The target is a YfcL family protein from Gammaproteobacteria.

Target sequence: MSLQAYIEAAQQFFDELVDRANDDELFAGGYLRGHFDLAVGYAQVEELTLSVDELNAKVEASLVKAYRDGELNEEDKHHVVTIWERLKQLGA

Starting binder: PEEEEIFLADYLLFKSVLRGIFSYVIVKSRKKGFTEEEIKEEVLKNFLRAKKKIKENLIPEAIQIKRDLVEELVN

Co-folded model of the target and the binder:
């Protein structure tokens, strides 16, 4: 899958998530989207040529740092991790 | 200069995160028929949830980001 196709699929995934999410999933989904969108934005501004796997690695690194820094309680972290794993399956 | 670069990176990430959260909350609240005031209350609730765990040196900027995003996304 091309990076552009993955990014477009991810945007659709996030748009559809808002409709089905309960309040906790809404927060976690928005949180994840912020990490994802920043990684995409950096790649675009820097004109990086990334694979899907390389983009996901950048998102993962920022999430792992946030988890390590204690930004989320365990419940919120669980929702973020669950949603992130679902999103990554789109590029597999 | 390294400290400024780290602060900028943390700032930009937190701003992106708040934008993601607030956009979701606003879209969902509008679909529920919430008034502008009710939408701002939901945004505040989610801001406090996100701010609870942020780095202390970002707290002043977090308040300004919230104000700017509410103006952009709600108004």
């Amino acid at each position: 899958m091309s990076l552009q196709a993955y990014i477009e699929a991810a945007q659709q995934f996030f748009d559809e998530l808002v409709d089905r999410a309960n309040d906790d999933e809404l927060f976690a989904g928005g949180y994840l989207r912020g990490h994802f969108d920043l990684a995409v934005g950096y790649a675009q501004v820097e004109e990086l040529t990334l694979s899907v796997d390389e983009l996901n690695a950048k998102v993962e690194a920022s999430l792992v740092k946030a988890y390590r820094d204690g930004e989320l309680n365990e419940e919120d972290k669980h929702h973020v991790v669950t949603i992130w794993e679902r999103l990554k399956q789109l590029g597999a | 200069p390294e400290e400024e670069e780290i602060f900028l990176a943390d700032y930009l990430l937190f701003k992106s995160v708040l934008r993601g959260i607030f956009s979701y909350v606003i879209v969902k609240s509008r679909k529920k028929g919430f008034t502008e005031e009710e939408i701002k209350e939901e945004v505040l609730k989610n801001f406090l949830r996100a701010k609870k765990k942020i780095k202390e040196n970002l707290i002043p900027e977090a308040i300004q980001i919230k104000r700017d995003l509410v103006e952009e996304l709600v108004n």

All complexes described here are computer models, and every binding outcome is predicted from them rather than measured.

## Mutant 1: L12D/L13I

L12D/L13I, in the binder's first helix, underperforms the starting design in silico. Binder L12 only grazes target L38 and Y42, whereas D12 rests against both and hydrogen-bonds to Y42. I13 keeps the leucine's partners, target H35 and L38. Farther along the helix, binder Y24 loses target L17 and binder V27 loses target V18. A charge beside a hydrophobic patch or the branching of isoleucine may be costly, but the two swaps cannot be separated. The starting design remains the current lead.

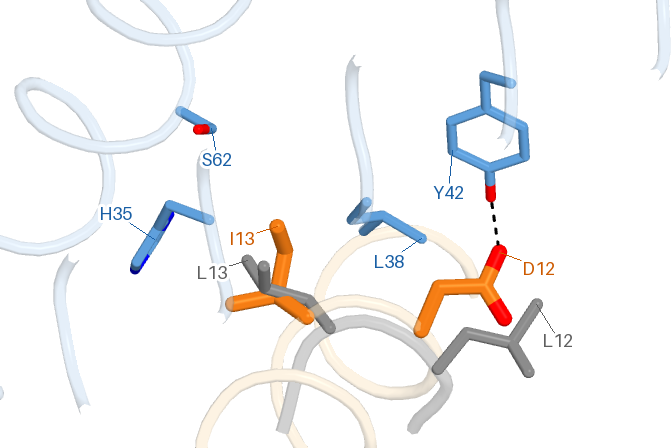
L12D/L13I near target H35, L38 and Y42, with old side chains in gray, new ones in orange and target residues in blue. Only one of the repeated predictions is pictured each time, with dashes for its possible hydrogen bonds; the text counts only contacts that most of the models share.

## Mutant 2: Y24D

The single swap Y24D outperforms the current lead in silico. The tyrosine, on the first helix, spreads over a patch including target F14, V18, L26 and R33 and hydrogen-bonds to the F14 backbone. Aspartate covers less, touching target V18 and R33, but forms a salt bridge with R33 and a hydrogen bond to the target G30 backbone. Binder V25 also gains contact with target L26. Pairing with the arginine seems to be worth more here than aromatic bulk. Y24D is carried forward.

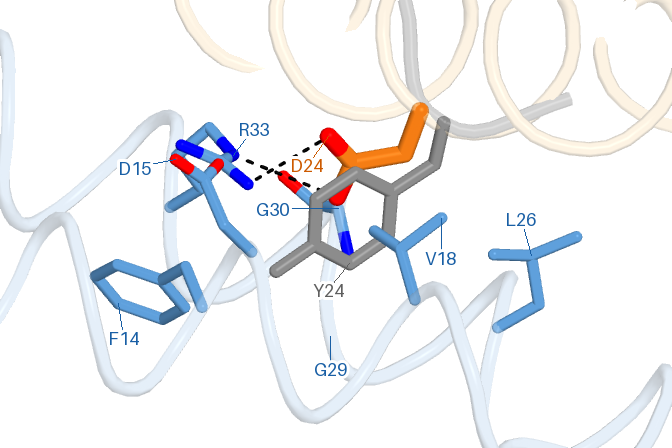
Y24D among target F14, V18, L26, G30 and R33.

## Mutant 3: L13F/I21E

With L13F/I21E, the binder underperforms by a wide margin in silico. In the current lead, these first-helix residues cover separate patches: L13 meets target H35 and L38, and I21 meets target F27, G30 and Y31. The mutant cannot be placed reliably on the target, so its contacts are unknown. Burying glutamate between aromatic rings is plausibly expensive, and phenylalanine may crowd position 13, but either swap could be responsible.

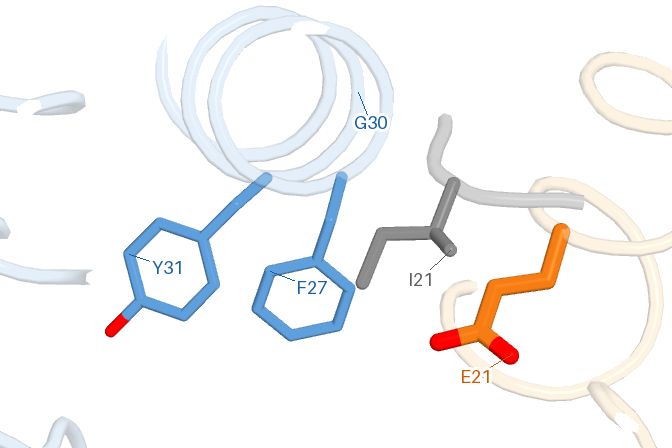
I21E laid onto the earlier design's pose, beside target F27, G30 and Y31.

## Mutant 4: G20A/A50F

In silico, G20A/A50F underperforms the current lead. Binder G20, in the first helix, just brushes target G30, R33 and G34, and alanine brings a methyl group against G30 and R33. On the second helix, F50 keeps the alanine's contact with target F27 and also reaches target Y31. Meanwhile binder D24 stops packing against target R33. One or both larger side chains may crowd a close fit between helices, so added contact need not be a benefit.

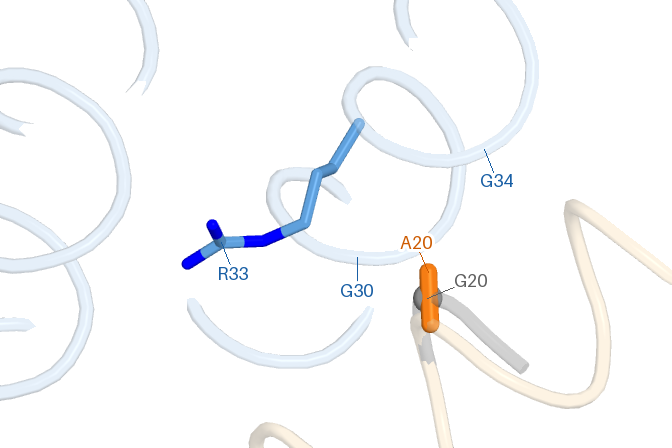
G20A facing target G30, R33 and G34.

## Mutant 5: K28F/K53G

The pair K28F/K53G outperforms the current lead in silico. On the first helix, K28 lies against target V18 and L26 and hydrogen-bonds to the target backbone at V18, D19 and A21. Phenylalanine gives up those bonds and offers the same two hydrophobic residues a nonpolar ring. On the second helix, K53 leans on target E71, while glycine hardly reaches target D69, G70 and E71. The contacts show no obvious gain, and neither swap is tested alone. Both join Y24D in the current lead.

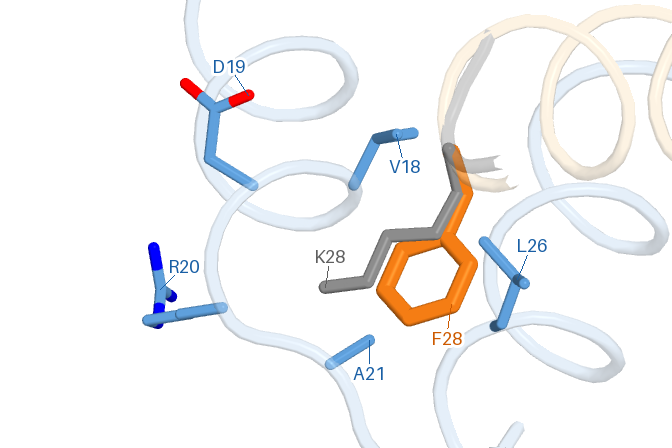
K28F next to target V18, D19, A21 and L26.

## Mutant 6: R67K

R67K underperforms in silico against the current lead. Position 67 lies in the binder's third helix, where neither arginine nor lysine makes lasting contact with the target. The positive charge is preserved, and the interface contacts do not explain the result.

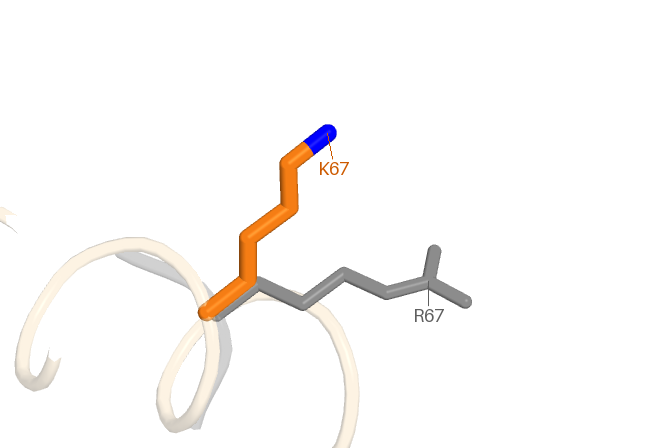
R67K, with no target residue close enough to draw.

## Mutant 7: L13V/R49L

L13V/R49L gives a mutant that heavily underperforms the current lead in silico. Valine at binder position 13 still reaches target L38 but loses target H35. Binder R49, on the second helix, lies against target F27 and forms salt bridges with target D24 and D76; leucine retains only the F27 contact. Binder D10 also comes near the like charge of target D69. Weakening two separate sites at once may account for the size of the drop, though the share of each is unknown.

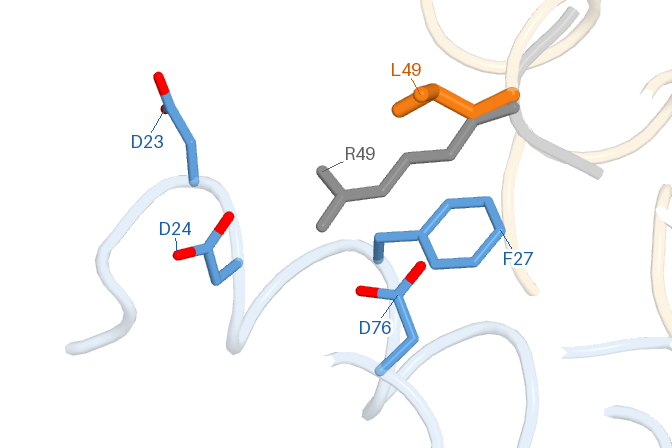
R49L beside target D23, D24, F27 and D76.

## Mutant 8: I21L

I21L performs about as well as the current lead in silico. Isoleucine in this first-helix position touches target F27, G30 and Y31. Leucine keeps the first two, and binder N46 slips away from target F27. A hydrophobic side chain of equal size apparently serves despite its different branching. The current lead keeps I21.

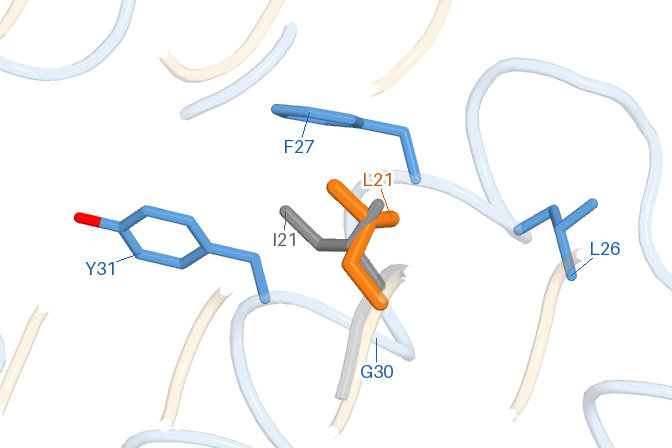
I21L against target L26, F27, G30 and Y31.

## Mutant 9: F28R

After F28R, the binder is roughly level with the current lead in silico. Arginine loses the ring's contact with target V18 but stays on target L26, adding a hydrogen bond to the backbone of target A21 and a salt bridge with target D23. Its hydrocarbon stem and charged tip may together make up for the lost packing. The swap is not kept.

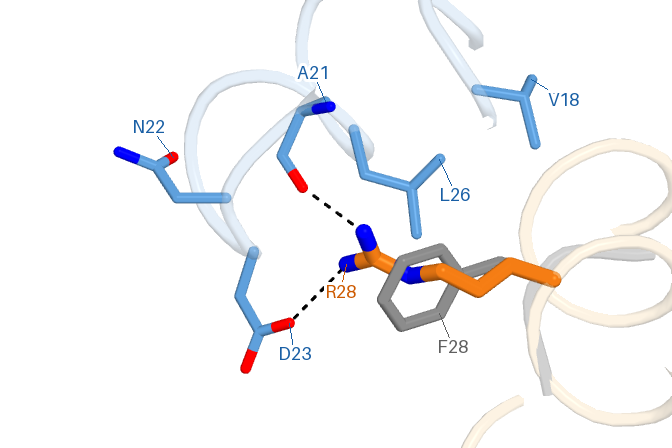
F28R near target V18, A21, D23 and L26.

## Mutant 10: D10E/R49K

Combining D10E/R49K makes the binder underperform in silico. Glutamate at first-helix position 10 preserves the aspartate's salt bridge to target K65. Like arginine, K49 pairs with target D24 and D76 and touches target F27, although it no longer packs against target D24. Binder V17 even gains contacts with target G34 and H35. With the charge pairs intact, the contacts offer no clear cause; altered side-chain geometry is one possibility.

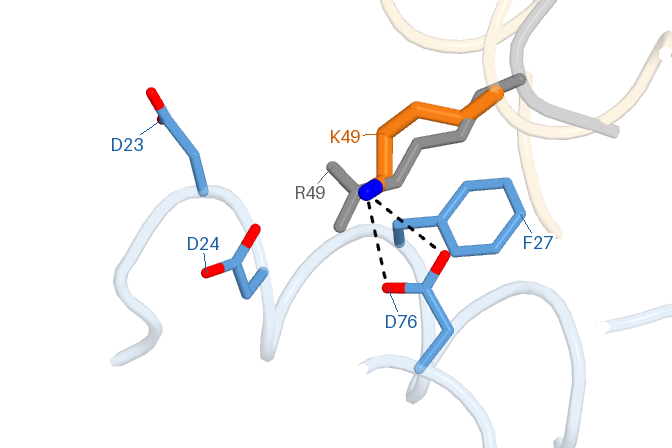
R49K with target D23, D24, F27 and D76.

## Mutant 11: L13V/R49K

Compared with the current lead, L13V/R49K underperforms in silico. Binder V13 again holds target L38 and misses target H35. K49 keeps target F27 and the salt bridge to target D76, but loses target D24. The setback is smaller than with L13V/R49L, which differs only at position 49. This suggests that a positive charge there helps, at least when position 13 is shortened.

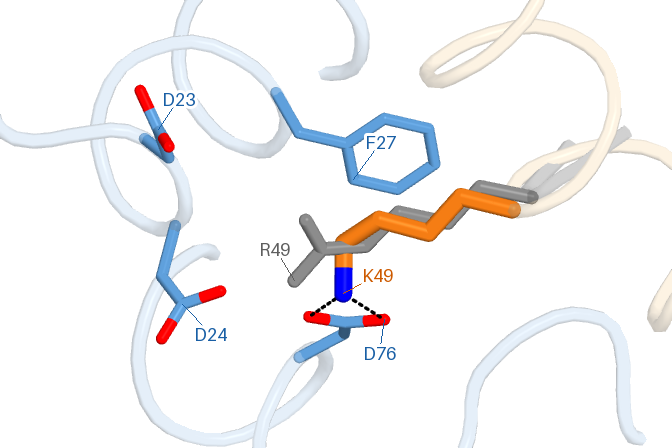
R49K and the surrounding target D23, D24, F27 and D76.

## Mutant 12: F28V/R49L

F28V/R49L comes out about even with the current lead in silico. Binder V28 touches target L26 but not V18, and L49 retains target F27 while giving up the salt bridges to target D24 and D76. Those bridges are therefore dispensable in at least one setting. The contrast with L13V/R49L points toward the importance of binder L13, although F28V could also be compensating in a way the contacts do not reveal. Neither swap is carried forward.

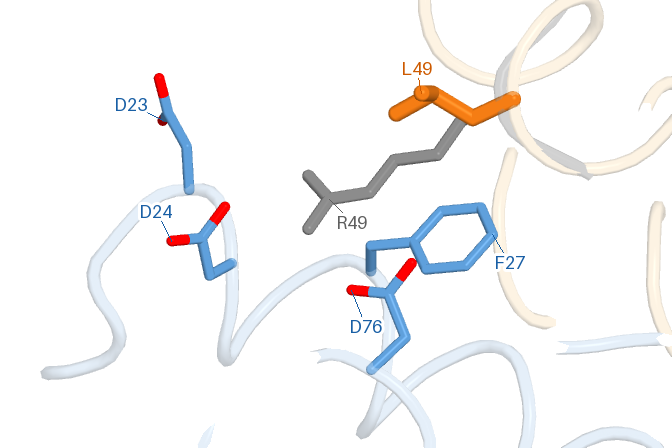
R49L facing target D23, D24, F27 and D76.

## Mutant 13: F28L

In silico, F28L makes little difference relative to the current lead. Leucine stays against target L26 and loses the phenylalanine's reach to target V18. Every side chain tried at binder position 28 touches L26, while the V18 contact appears optional. F28 stays in place.

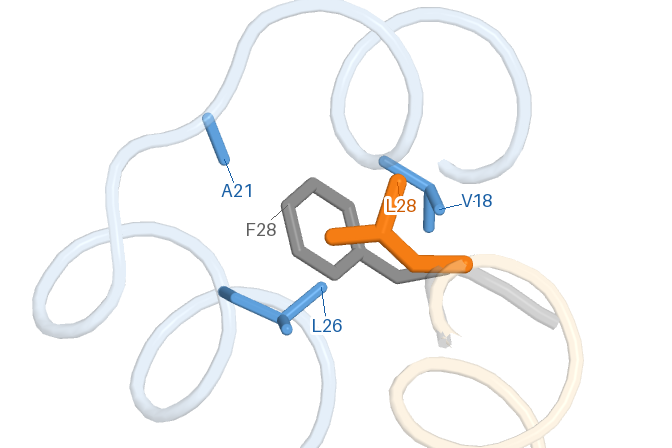
F28L alongside target V18, A21 and L26.

## Mutant 14: D10E

On its own, D10E roughly matches the current lead in silico. The longer acid maintains the salt bridge with target K65 while approaching the negative charge of target D69, with no evident net cost. This suggests that the decline with D10E/R49K comes from R49K or from the combination. The current lead retains D10.

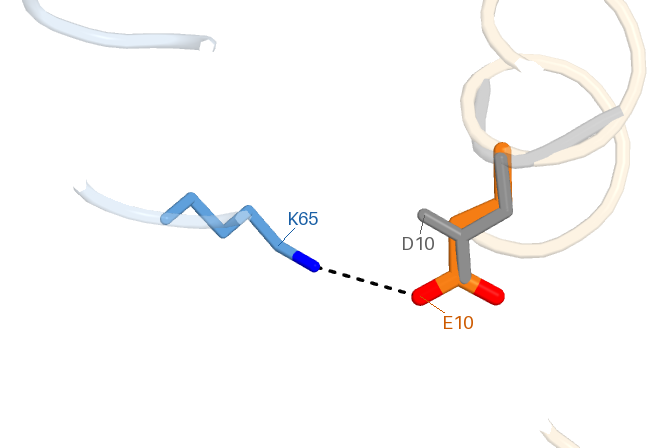
D10E beside target K65.

## Mutant 15: K31R/R49I

The K31R/R49I mutant underperforms the current lead in silico. Arginine at first-helix position 31 preserves the lysine's salt bridge to target D19. Binder I49 touches target F27 but cannot pair with target D24 or D76. Lost bridges may contribute, yet F28V/R49L tolerates the same loss. Isoleucine's branching near the backbone, which suits helices less well than leucine's shape, or K31R itself could also matter.

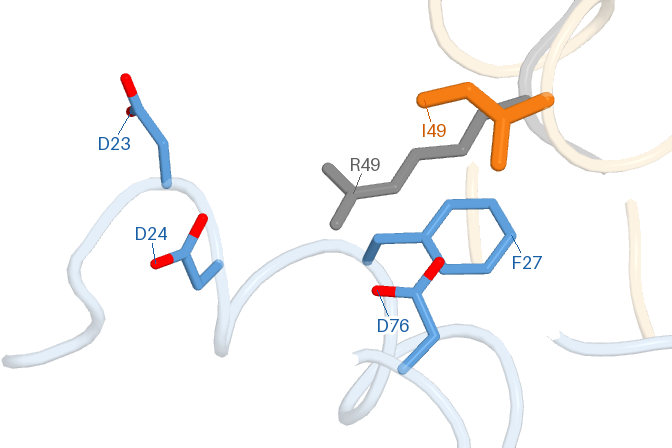
R49I near target D23, D24, F27 and D76.

## Mutant 16: N46Y

N46Y neither outperforms nor underperforms the current lead appreciably in silico. On the binder's second helix, asparagine touches target F27. Tyrosine keeps that contact, extends to target L26 and hydrogen-bonds to target D23. There seems to be room for a ring, but the extra contacts bring no predicted advantage, and the swap is not kept.

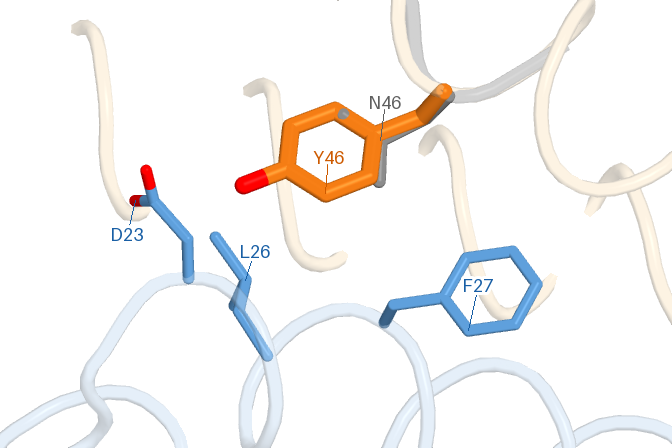
N46Y next to target D23, L26 and F27.

## The final design

The best design overall is mutant 5, which carries Y24D/K28F/K53G and far outperforms the starting binder in silico. Its interface is modeled with confidence.

Final binder: PEEEEIFLADYLLFKSVLRGIFSDVIVFSRKKGFTEEEIKEEVLKNFLRAKKGIKENLIPEAIQIKRDLVEELVN

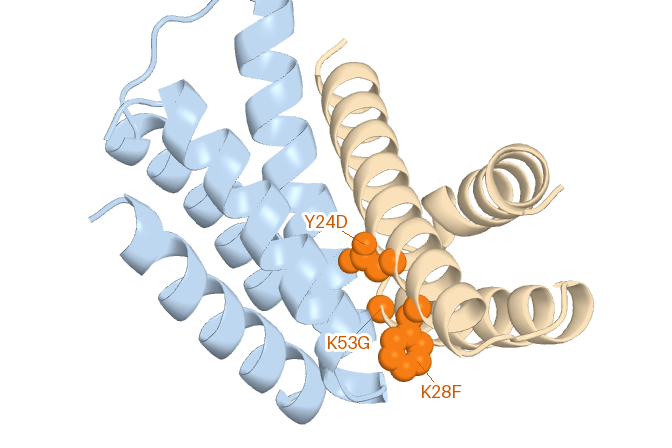
The whole final complex, with the target in pale blue, the binder in pale orange and side chains that differ from the start as orange spheres.

## What this target wants from a binder

The predictions favor a first helix with a fitted hydrophobic face: binder L13 on target H35 and L38, binder V17 on target Y31, and isoleucine or leucine at position 21 on target F27 and G30. Binder S16 adds a hydrogen bond to the target G34 backbone, though neither it nor V17 is varied.

Around this face, the models favor complementary charges. The clearest case is aspartate at binder position 24, opposite target R33. Binder position 10 accepts either acid opposite target K65, and binder K31 pairs with target D19. On the second helix, arginine is the safest choice at position 49, covering target F27 while bridging target D24 and D76, although leucine is tolerated alongside F28V. Position 28 is permissive: with G53 present, phenylalanine, leucine and arginine serve about equally against target L26.

The predictions argue against replacing binder L13, placing acids at positions 12 or 21, and enlarging G20 and A50 together, though each warning rests on paired swaps. They also favor keeping binder R67, even though it makes no steady contact with the target.